**Biochemist:** The site on this target poses a mixed chemical problem. Broad, greasy tryptophan faces sit among lysines and an arginine, next to a loop end that carries an acid. A binder has to cover the aromatic surface, answer the positive charges, and still fit closely against the backbone. The target is a TlpA family protein disulfide reductase from Tannerella, possibly just one domain of it. These proteins have a thioredoxin-like fold and use paired cysteines in thiol–disulfide chemistry.

Target sequence: MHGQDNSALLKVGTQAPAFTLTSIEGETISLSDFKGRYVLIDFWASWCHDCRKASPEMVALFAKYGKENITFLGVSFDDKRENWENAVKHDQLTWTHVSELKKWKETTISGQYGIRWIPTVYLIDPDGRVAYADINGRGLEKKLHEIFGRR

The binder is a 71-residue miniprotein.

Starting binder sequence: SIEELIARLMEIYRALFKRDTEAAYALMRWAKKNLTLAEKREFLSELQDEQADYTSEELWAKHHRIMQVLQ

The two are predicted to dock like this:
């Protein structure tokens, strides 16, 4: 047993809670900036063992789907900027990353998205509604294939 | 309440982690056998959050290995 299940996560079809966070580069990024696109939100942290073990799989998904009508967005629960930046570089997580730079249980976004374990992955559809949510991202590749797979 | 129980367990764990590695493992084995599913989920969530506090890789890895017993 992995200790957590999806019961705290937002249900498919729910309007995704709005947020505005700051990127590694200092840019202000809002979820609404991505209306009209899918958004894959990866909730993670540099100190999270399971997150770091999952990084190669996320990199592979980005290589496969990153040019589709989808934006990858990392939301980090790091509270130390250097650790966050170093992990992004080391694990080759070359998509957009944002953070409150607070411990995850002190962040607003963790409560809004029902985060009780990381990694947790959400997929938000072009209308801003939850299309998929799962702790550890199980079934994510299957979901992306259903949406973007060869037609 | 679940929150009060887990806060107490985290206090015990923090004390054991520094002093008595085998007792810290025993706490996790006890928790695995004795806690309800809801209590285990809350304990694991707090244990995962605790991992952010370790400044050395040795302590981080030790904590991770102990936490895995409960998973």
């Amino acid at each position: 047993m992995h200790g957590q299940d999806n019961s705290a996560l937002l249900k498919v079809g729910t309007q995704a809670p709005a947020f505005t966070l700051t990127s590694i580069e200092g840019e202000t990024i809002s979820l609404s900036d991505f209306k009209g696109r899918y958004v894959l939100i990866d909730f993670w942290a540099s100190w999270c063992h399971d997150c770091r073990k999952a990084s190669p799989e996320m990199v592979a998904l980005f290589a496969k789907y990153g040019k589709e009508n989808i934006t990858f967005l990392g939301v980090s629960f790091d509270d130390k900027r250097e650790n966050w930046e170093n992990a992004v570089k080391h694990d080759q997580l070359t998509w957009t990353h944002v953070s409150e730079l607070k411990k995850w249980k002190e962040t607003t976004i963790s409560g809004q998205y029902g985060i009780r374990w990381i990694p947790t992955v959400y997929l938000i559809d072009p209308d801003g509604r939850v299309a998929y949510a799962d702790i550890n991202g199980r079934g994510l590749e299957k979901k992306l294939h259903e949406i973007f797979g060869r037609r | 309440s679940i929150e009060e129980l887990i806060a107490r367990l985290m206090e015990i764990y923090r004390a054991l982690f520094k002093r008595d590695t085998e007792a810290a493992y025993a706490l996790m084995r006890w928790a695995k056998k004795n806690l309800t599913l809801a209590e285990k989920r809350e304990f694991l969530s707090e244990l995962q959050d605790e991992q952010a506090d370790y400044t050395s890789e040795e302590l981080w890895a030790k904590h991770h290995r102990i936490m895995q017993v409960l998973q």

What should I keep in mind about the evidence?

**Structural biologist:** The structures and the outcomes are both computed, not measured, so experiments could show different binding from what the models predict. In the starting model, the binder's helix 3 supplies most of the contacts, and helix 4 adds W60 and H64 near the target's W47 and H49.

**Biochemist:** The first mutant is L44F. L44 sits on helix 3 and packs against the target's G3. Rate L44F as positive, negative, or null for affinity.

**Structural biologist:** Negative, most likely, and by a large margin: it is predicted to bind far worse, so the starting design remains the incumbent. The model gives no reliable placement for F44, so there are no new contacts to read. My inference is that the larger phenylalanine doesn't fit where leucine did.

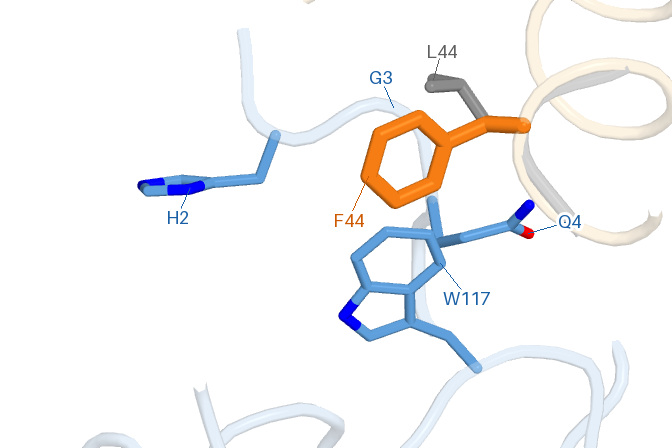
L44F laid onto the earlier design's pose, with the old side chain in gray, the new one in orange, and target residues H2, G3, Q4 and W117 in blue. In every panel, a dashed line is a polar contact in that particular model; the text goes by what most predictions agree on, which may be fewer bonds.

**Biochemist:** Next is D53M, also on helix 3. D53 forms a salt bridge with the target's K103. Is the D53M variant an improvement over the incumbent for binding the target?

**Structural biologist:** No, it's a large step backward in the predictions, and the incumbent stays. The interface around M53 isn't modelled reliably. The likely reason is charge: methionine is neutral and can't pair with a lysine.

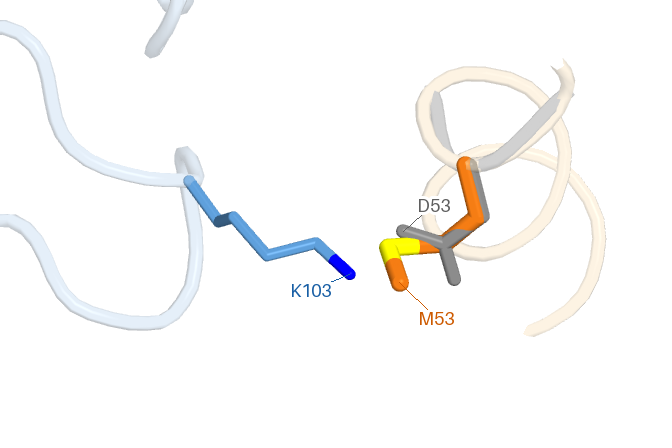
D53M laid onto the earlier design's pose, with target residue K103.

**Biochemist:** Now a double mutant, E42K with L44F. E42 forms a salt bridge with the target's R116, and L44 packs on G3. How does binding shift, if at all?

**Structural biologist:** It shifts sharply downward, as predicted, and the incumbent is unchanged. Neither new side chain has a trustworthy position. E42K would put a positive charge near R116, which should repel it. But L44F alone was already predicted to be far worse, so this mutant can't show how much E42K adds.

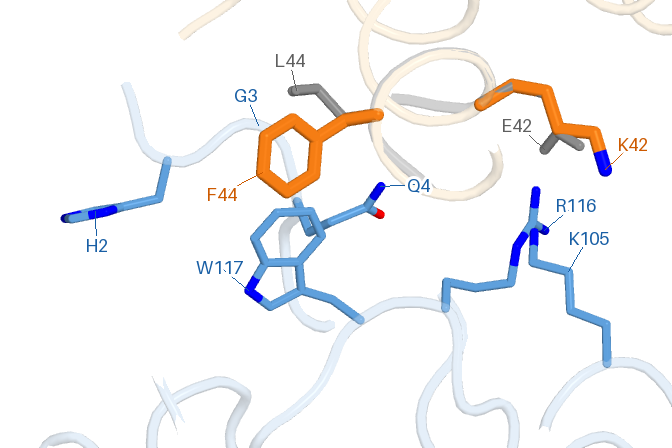
L44F and E42K laid onto the earlier design's pose, with target residues H2, G3, Q4, K105, R116 and W117.

**Biochemist:** Next, Q51M with W60A. Q51, on helix 3, makes only slight contact with the target's W47 and H49. W60, on helix 4, packs on both, and its side chain hydrogen-bonds to the backbone of W47. How should this mutant be ranked against the incumbent?

**Structural biologist:** Level with it, by prediction, so neither substitution is carried forward. M51 now packs on W47, while A60 has no lasting contact with the target. One reading is that the new hydrophobic contact makes up for the lost tryptophan, but the two effects aren't separated.

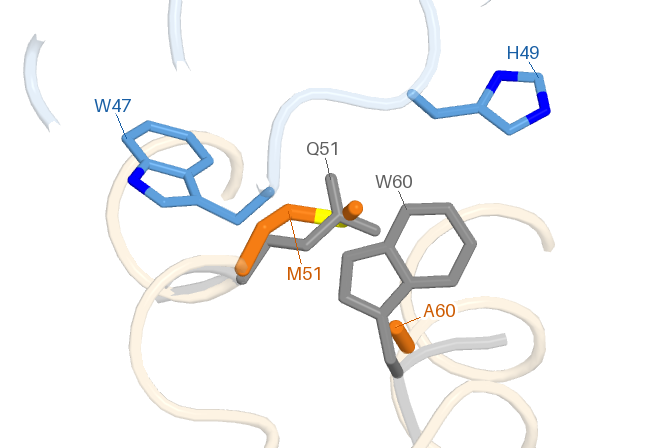
W60A and Q51M, with target residues W47 and H49.

**Biochemist:** Then Q48F with D49N, neighbours on helix 3. Q48 packs on the target's W117, and its side chain hydrogen-bonds to the backbone of I118. D49 packs on W104 and K105. Does this pair make the association less stable?

**Structural biologist:** Yes, the association is predicted to become much less stable, and the incumbent holds. The model doesn't settle on a dependable arrangement for either residue. Phenylalanine can't replace glutamine's side-chain hydrogen bond, which may contribute, but the pair doesn't show which substitution does the harm.

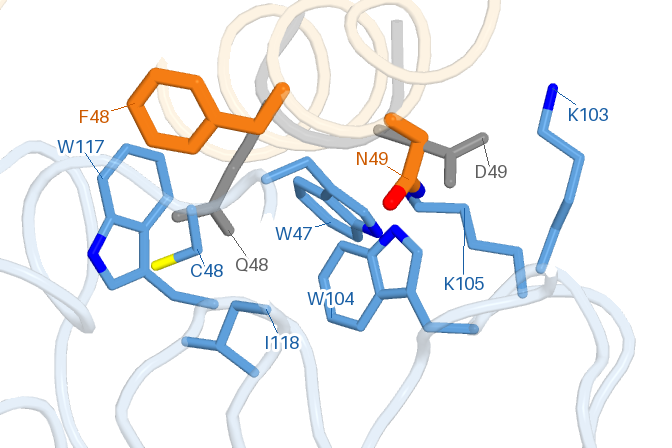
Q48F and D49N laid onto the earlier design's pose, with target residues W47, C48, K103, W104, K105, W117 and I118.

**Biochemist:** Next, R41E with Q48R. R41, on helix 3, packs on the target's Q4 and D5, forms a salt bridge with D5, and hydrogen-bonds to Q4 through its own backbone. Q48 has the W117 and I118 contacts we just covered. Is this mutant a weaker or stronger partner?

**Structural biologist:** Much weaker, it appears from the predictions, and the incumbent stays. Neither E41 nor R48 can be placed with any certainty. R41E would set an acid near the acidic D5, so repulsion is a reasonable suspicion, though Q48R could be just as responsible.

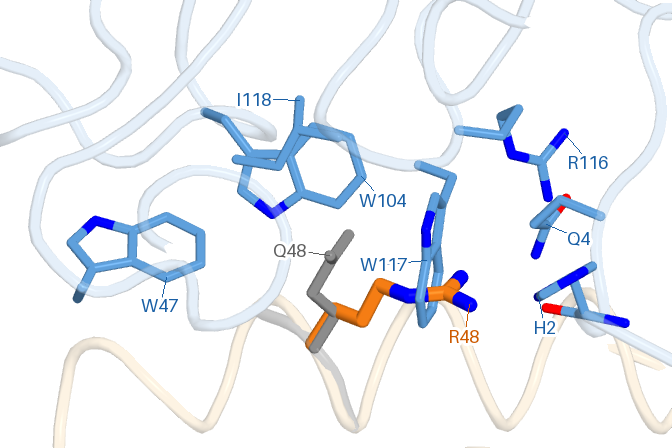
Q48R laid onto the earlier design's pose, with target residues H2, Q4, W47, W104, R116, W117 and I118.

**Biochemist:** Now D49I with Q51L. D49 packs on the target's W104 and K105, and Q51 only grazes W47 and H49. Rate the pair as positive, negative, or null for affinity.

**Structural biologist:** Null, most likely: predicted binding is about the same, and the incumbent is kept. I49 still packs on W104 and K105, L51 packs on W47, and the binder's M67 reaches W117. Against that, three hydrogen bonds disappear: R41's to Q4, S45's to K105, and W60's to the backbone of W47. Gains in hydrophobic contact may be cancelling the lost polar ones.

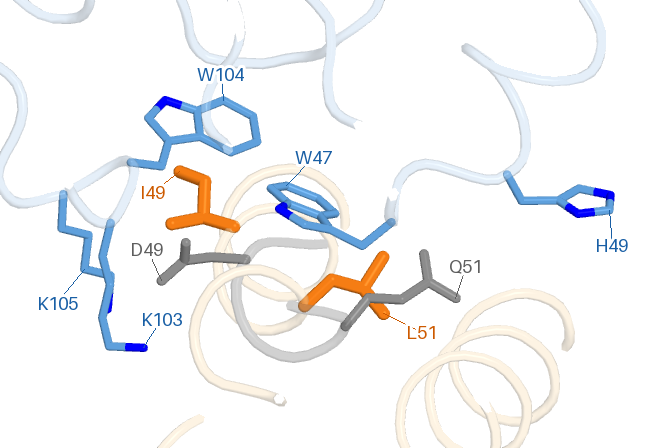
D49I and Q51L, with target residues W47, H49, K103, W104 and K105.

**Biochemist:** Back to position 44 with L44V. The incumbent still has leucine there, packed on the target's G3. Is L44V an improvement?

**Structural biologist:** No, it's a step backward, plainly worse in the predictions though not as severe as L44F. The incumbent stays. V44 has no well-defined pose either. Valine is smaller than leucine and phenylalanine is larger, so this spot seems to be particular about size and shape.

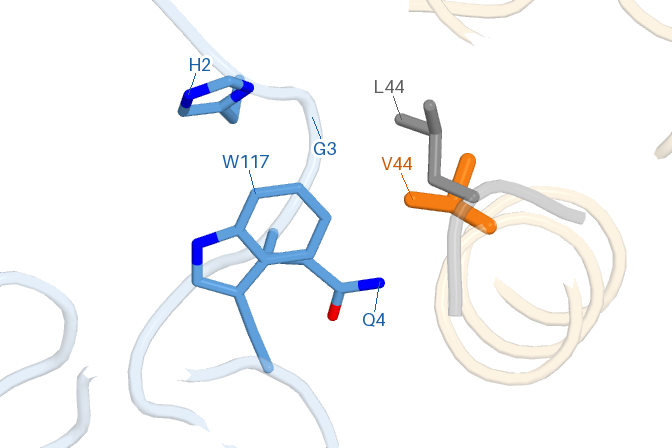
L44V, with target residues H2, G3, Q4 and W117.

**Biochemist:** Then Q48V with D49S. Once more that removes Q48's packing on W117 and its hydrogen bond to the backbone of I118, along with D49's contacts with W104 and K105. How does binding shift, if at all?

**Structural biologist:** It shifts far downward, as modelled, and the incumbent is retained. V48 and S49 both lack a believable placement. Valine, like phenylalanine, can't form glutamine's side-chain hydrogen bond, so position 48 is a reasonable suspect. Position 49 changed in both of those mutants too, so that remains an inference.

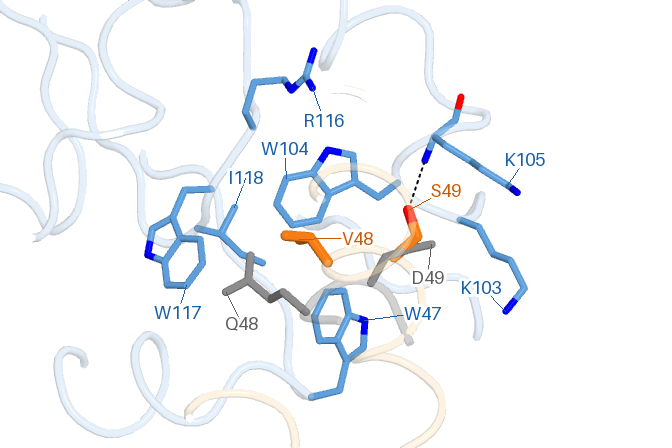
Q48V and D49S, with target residues W47, K103, W104, K105, R116, W117 and I118.

**Biochemist:** Next is S45N on helix 3. S45's side chain hydrogen-bonds to the target's K105 and to the backbone of R116. How should S45N be ranked against the incumbent?

**Structural biologist:** Level with it, by prediction, so S45 stays. N45 keeps both hydrogen bonds and also packs on R116. Elsewhere, M67 gains W117, while R41 loses its packing on Q4, D49 loses W104, and W60 loses its hydrogen bond to W47. Asparagine is also small and polar, which probably explains why it can stand in for serine.

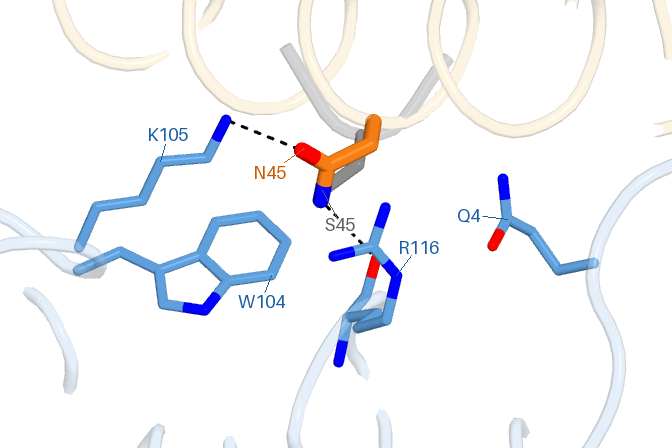
S45N, with target residues Q4, W104, K105 and R116.

**Biochemist:** Now L37F with L44D. L37, near the start of helix 3, packs on the target's M1, and L44 packs on G3. Does this pair make the association less stable?

**Structural biologist:** Yes, much less stable, according to the predictions, and the incumbent remains. No convincing pose emerges for F37 or D44. L44D puts a charge where a hydrophobic side chain had packed, which is a likely problem, but L37F isn't tested separately.

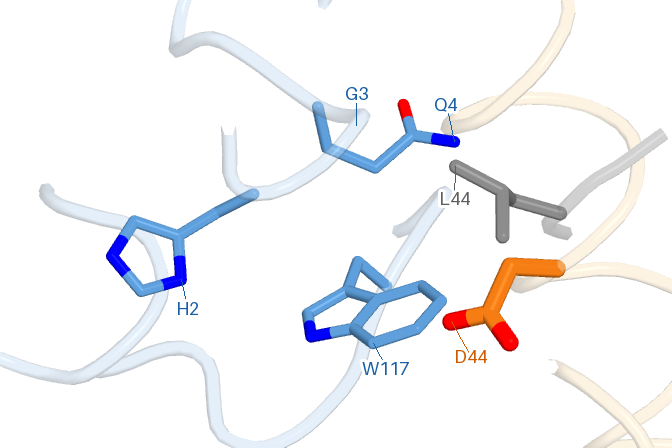
L44D laid onto the earlier design's pose, with target residues H2, G3, Q4 and W117.

**Biochemist:** Then D49A alone. In the incumbent, D49 packs on the target's W104 and K105. Is D49A a weaker or stronger partner?

**Structural biologist:** Much stronger, it appears from the predictions, so D49A becomes the new incumbent. A49 packs on the same two residues, so the contact list doesn't explain the gain. A plausible inference is that a small, uncharged side chain sits more comfortably against W104 than an acid does.

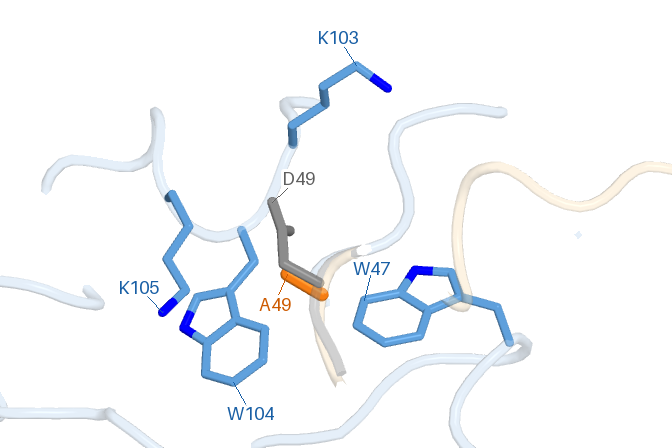
D49A, with target residues W47, K103, W104 and K105.

**Biochemist:** So everything from here carries A49. The next mutant adds R41F with T55D. R41 now hydrogen-bonds to the target's G3 backbone as well, on top of its Q4 and D5 contacts and the D5 salt bridge. T55, in a loop, has no lasting contact. Rate the pair as positive, negative, or null for affinity.

**Structural biologist:** Positive, most likely: predicted binding is better, and both substitutions join D49A in the incumbent. F41 packs on G3, Q4 and D5 but gives up the salt bridge. D55 still touches nothing, and W60 no longer packs on W47. Phenylalanine's broad hydrophobic surface may more than repay the lost charge pair, but the two substitutions were made together, so neither can take the credit.

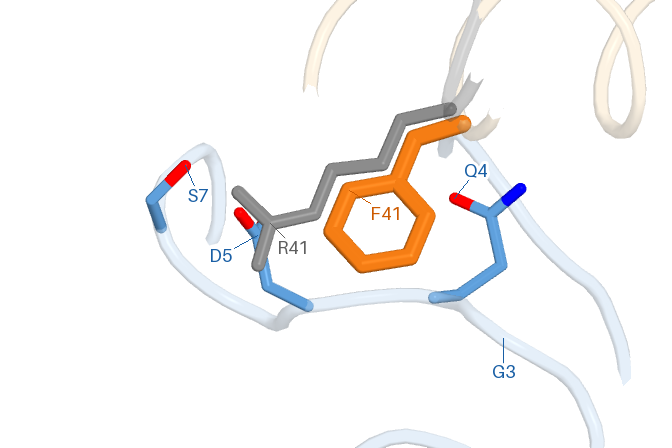
R41F, with target residues G3, Q4, D5 and S7.

**Biochemist:** On that incumbent, try Q48Y with A52Y. Q48 now packs on the target's W104, W117 and I118, with its hydrogen bond to the I118 backbone intact. A52 packs on W47. Is this mutant an improvement?

**Structural biologist:** No, it's a large step backward in the predictions, and the incumbent stands. The binder takes up a different pose. Y48 packs on W47 and N83, Y52 packs on K80, and both hydrogen-bond to N83. Two bulky tyrosines probably can't be accommodated in the original arrangement, though the pair doesn't say which matters more.

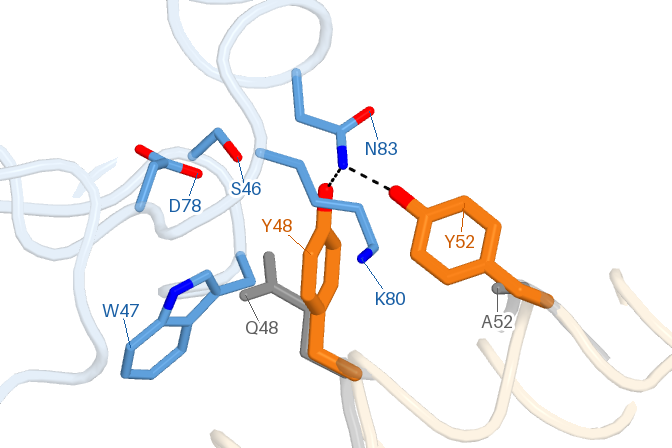
Q48Y and A52Y, with the old binder laid onto the new pose and target residues S46, W47, D78, K80 and N83.

**Biochemist:** Then A52Y by itself, again replacing the small residue that packs on W47. How does binding shift, if at all?

**Structural biologist:** It shifts far downward, as predicted, and the incumbent is unchanged. Y52 picks up plenty: it packs on W47, D79 and K103 and hydrogen-bonds to D79. But the whole pose moves, and D53 loses its salt bridge with K103. Tyrosine's size is the likely cause, and here A52Y acts alone.

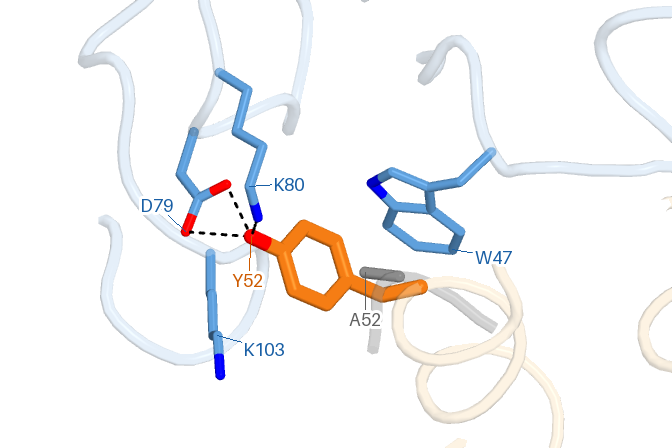
A52Y, with target residues W47, D79, K80 and K103.

**Biochemist:** And Q51G? In the current incumbent, Q51 packs on the target's W47, and its side chain hydrogen-bonds to the backbone of H49. How should Q51G be ranked?

**Structural biologist:** Below the incumbent, plainly worse by prediction, so Q51 stays. G51 keeps only a faint contact with W47. Glycine has no side chain to pack or hydrogen-bond, which fits the loss.

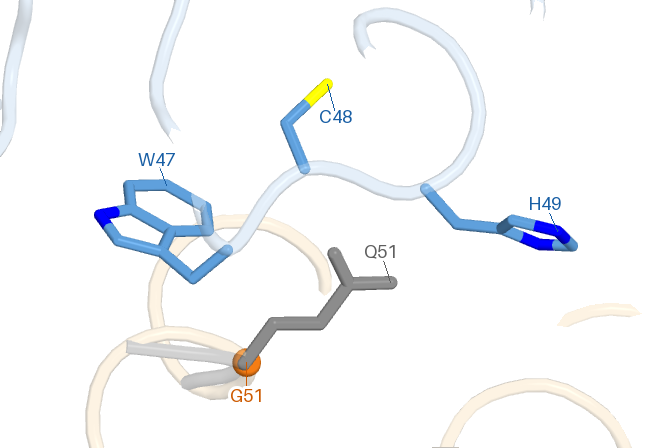
Q51G, with target residues W47, C48 and H49.

**Biochemist:** Where does that leave the overall best?

**Structural biologist:** With the starting design plus D49A, R41F and T55D, which is predicted to bind far better than the start.

Final binder sequence: SIEELIARLMEIYRALFKRDTEAAYALMRWAKKNLTLAEKFEFLSELQAEQADYDSEELWAKHHRIMQVLQ

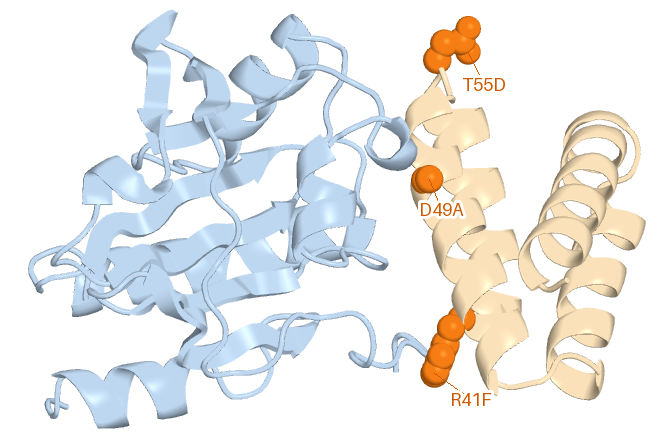
The whole final complex, with the target in pale blue, the binder in pale orange, and the side chains that differ from the start as orange spheres.

**Biochemist:** So what does this target want from a binder?

**Structural biologist:** The predictions favor a helix that matches a different chemistry at each position. Acids suit the side facing the target's basic residues: E42 pairs with R116, E46 with K105 and R116, and D53 with K103. Of these, only D53 has a clean test, and losing its charge is predicted to be very costly. E46 was never varied.

Close to the tryptophans, small size matters. Alanine at 49 is favored over aspartate, and alanine at 52 over tyrosine. Position 44 favors leucine, since phenylalanine and valine each do worse alone.

**Biochemist:** And the polar positions?

**Structural biologist:** Glutamine at 48 looks valuable for its link to I118, but every change there came with another substitution, so that lesson is tentative. Position 45 tolerates serine or asparagine. Position 51 needs a real side chain: glycine is predicted to be worse, while methionine and leucine appeared only in pairs that came out level. Phenylalanine at 41 looks promising beside G3, Q4 and D5, though its share of the gain is unproven.

What the predictions advise against is bulk at 52, a poor fit at 44, and losing the acid at 53. A52Y also shows that new contacts don't help if they push the rest of the helix out of place.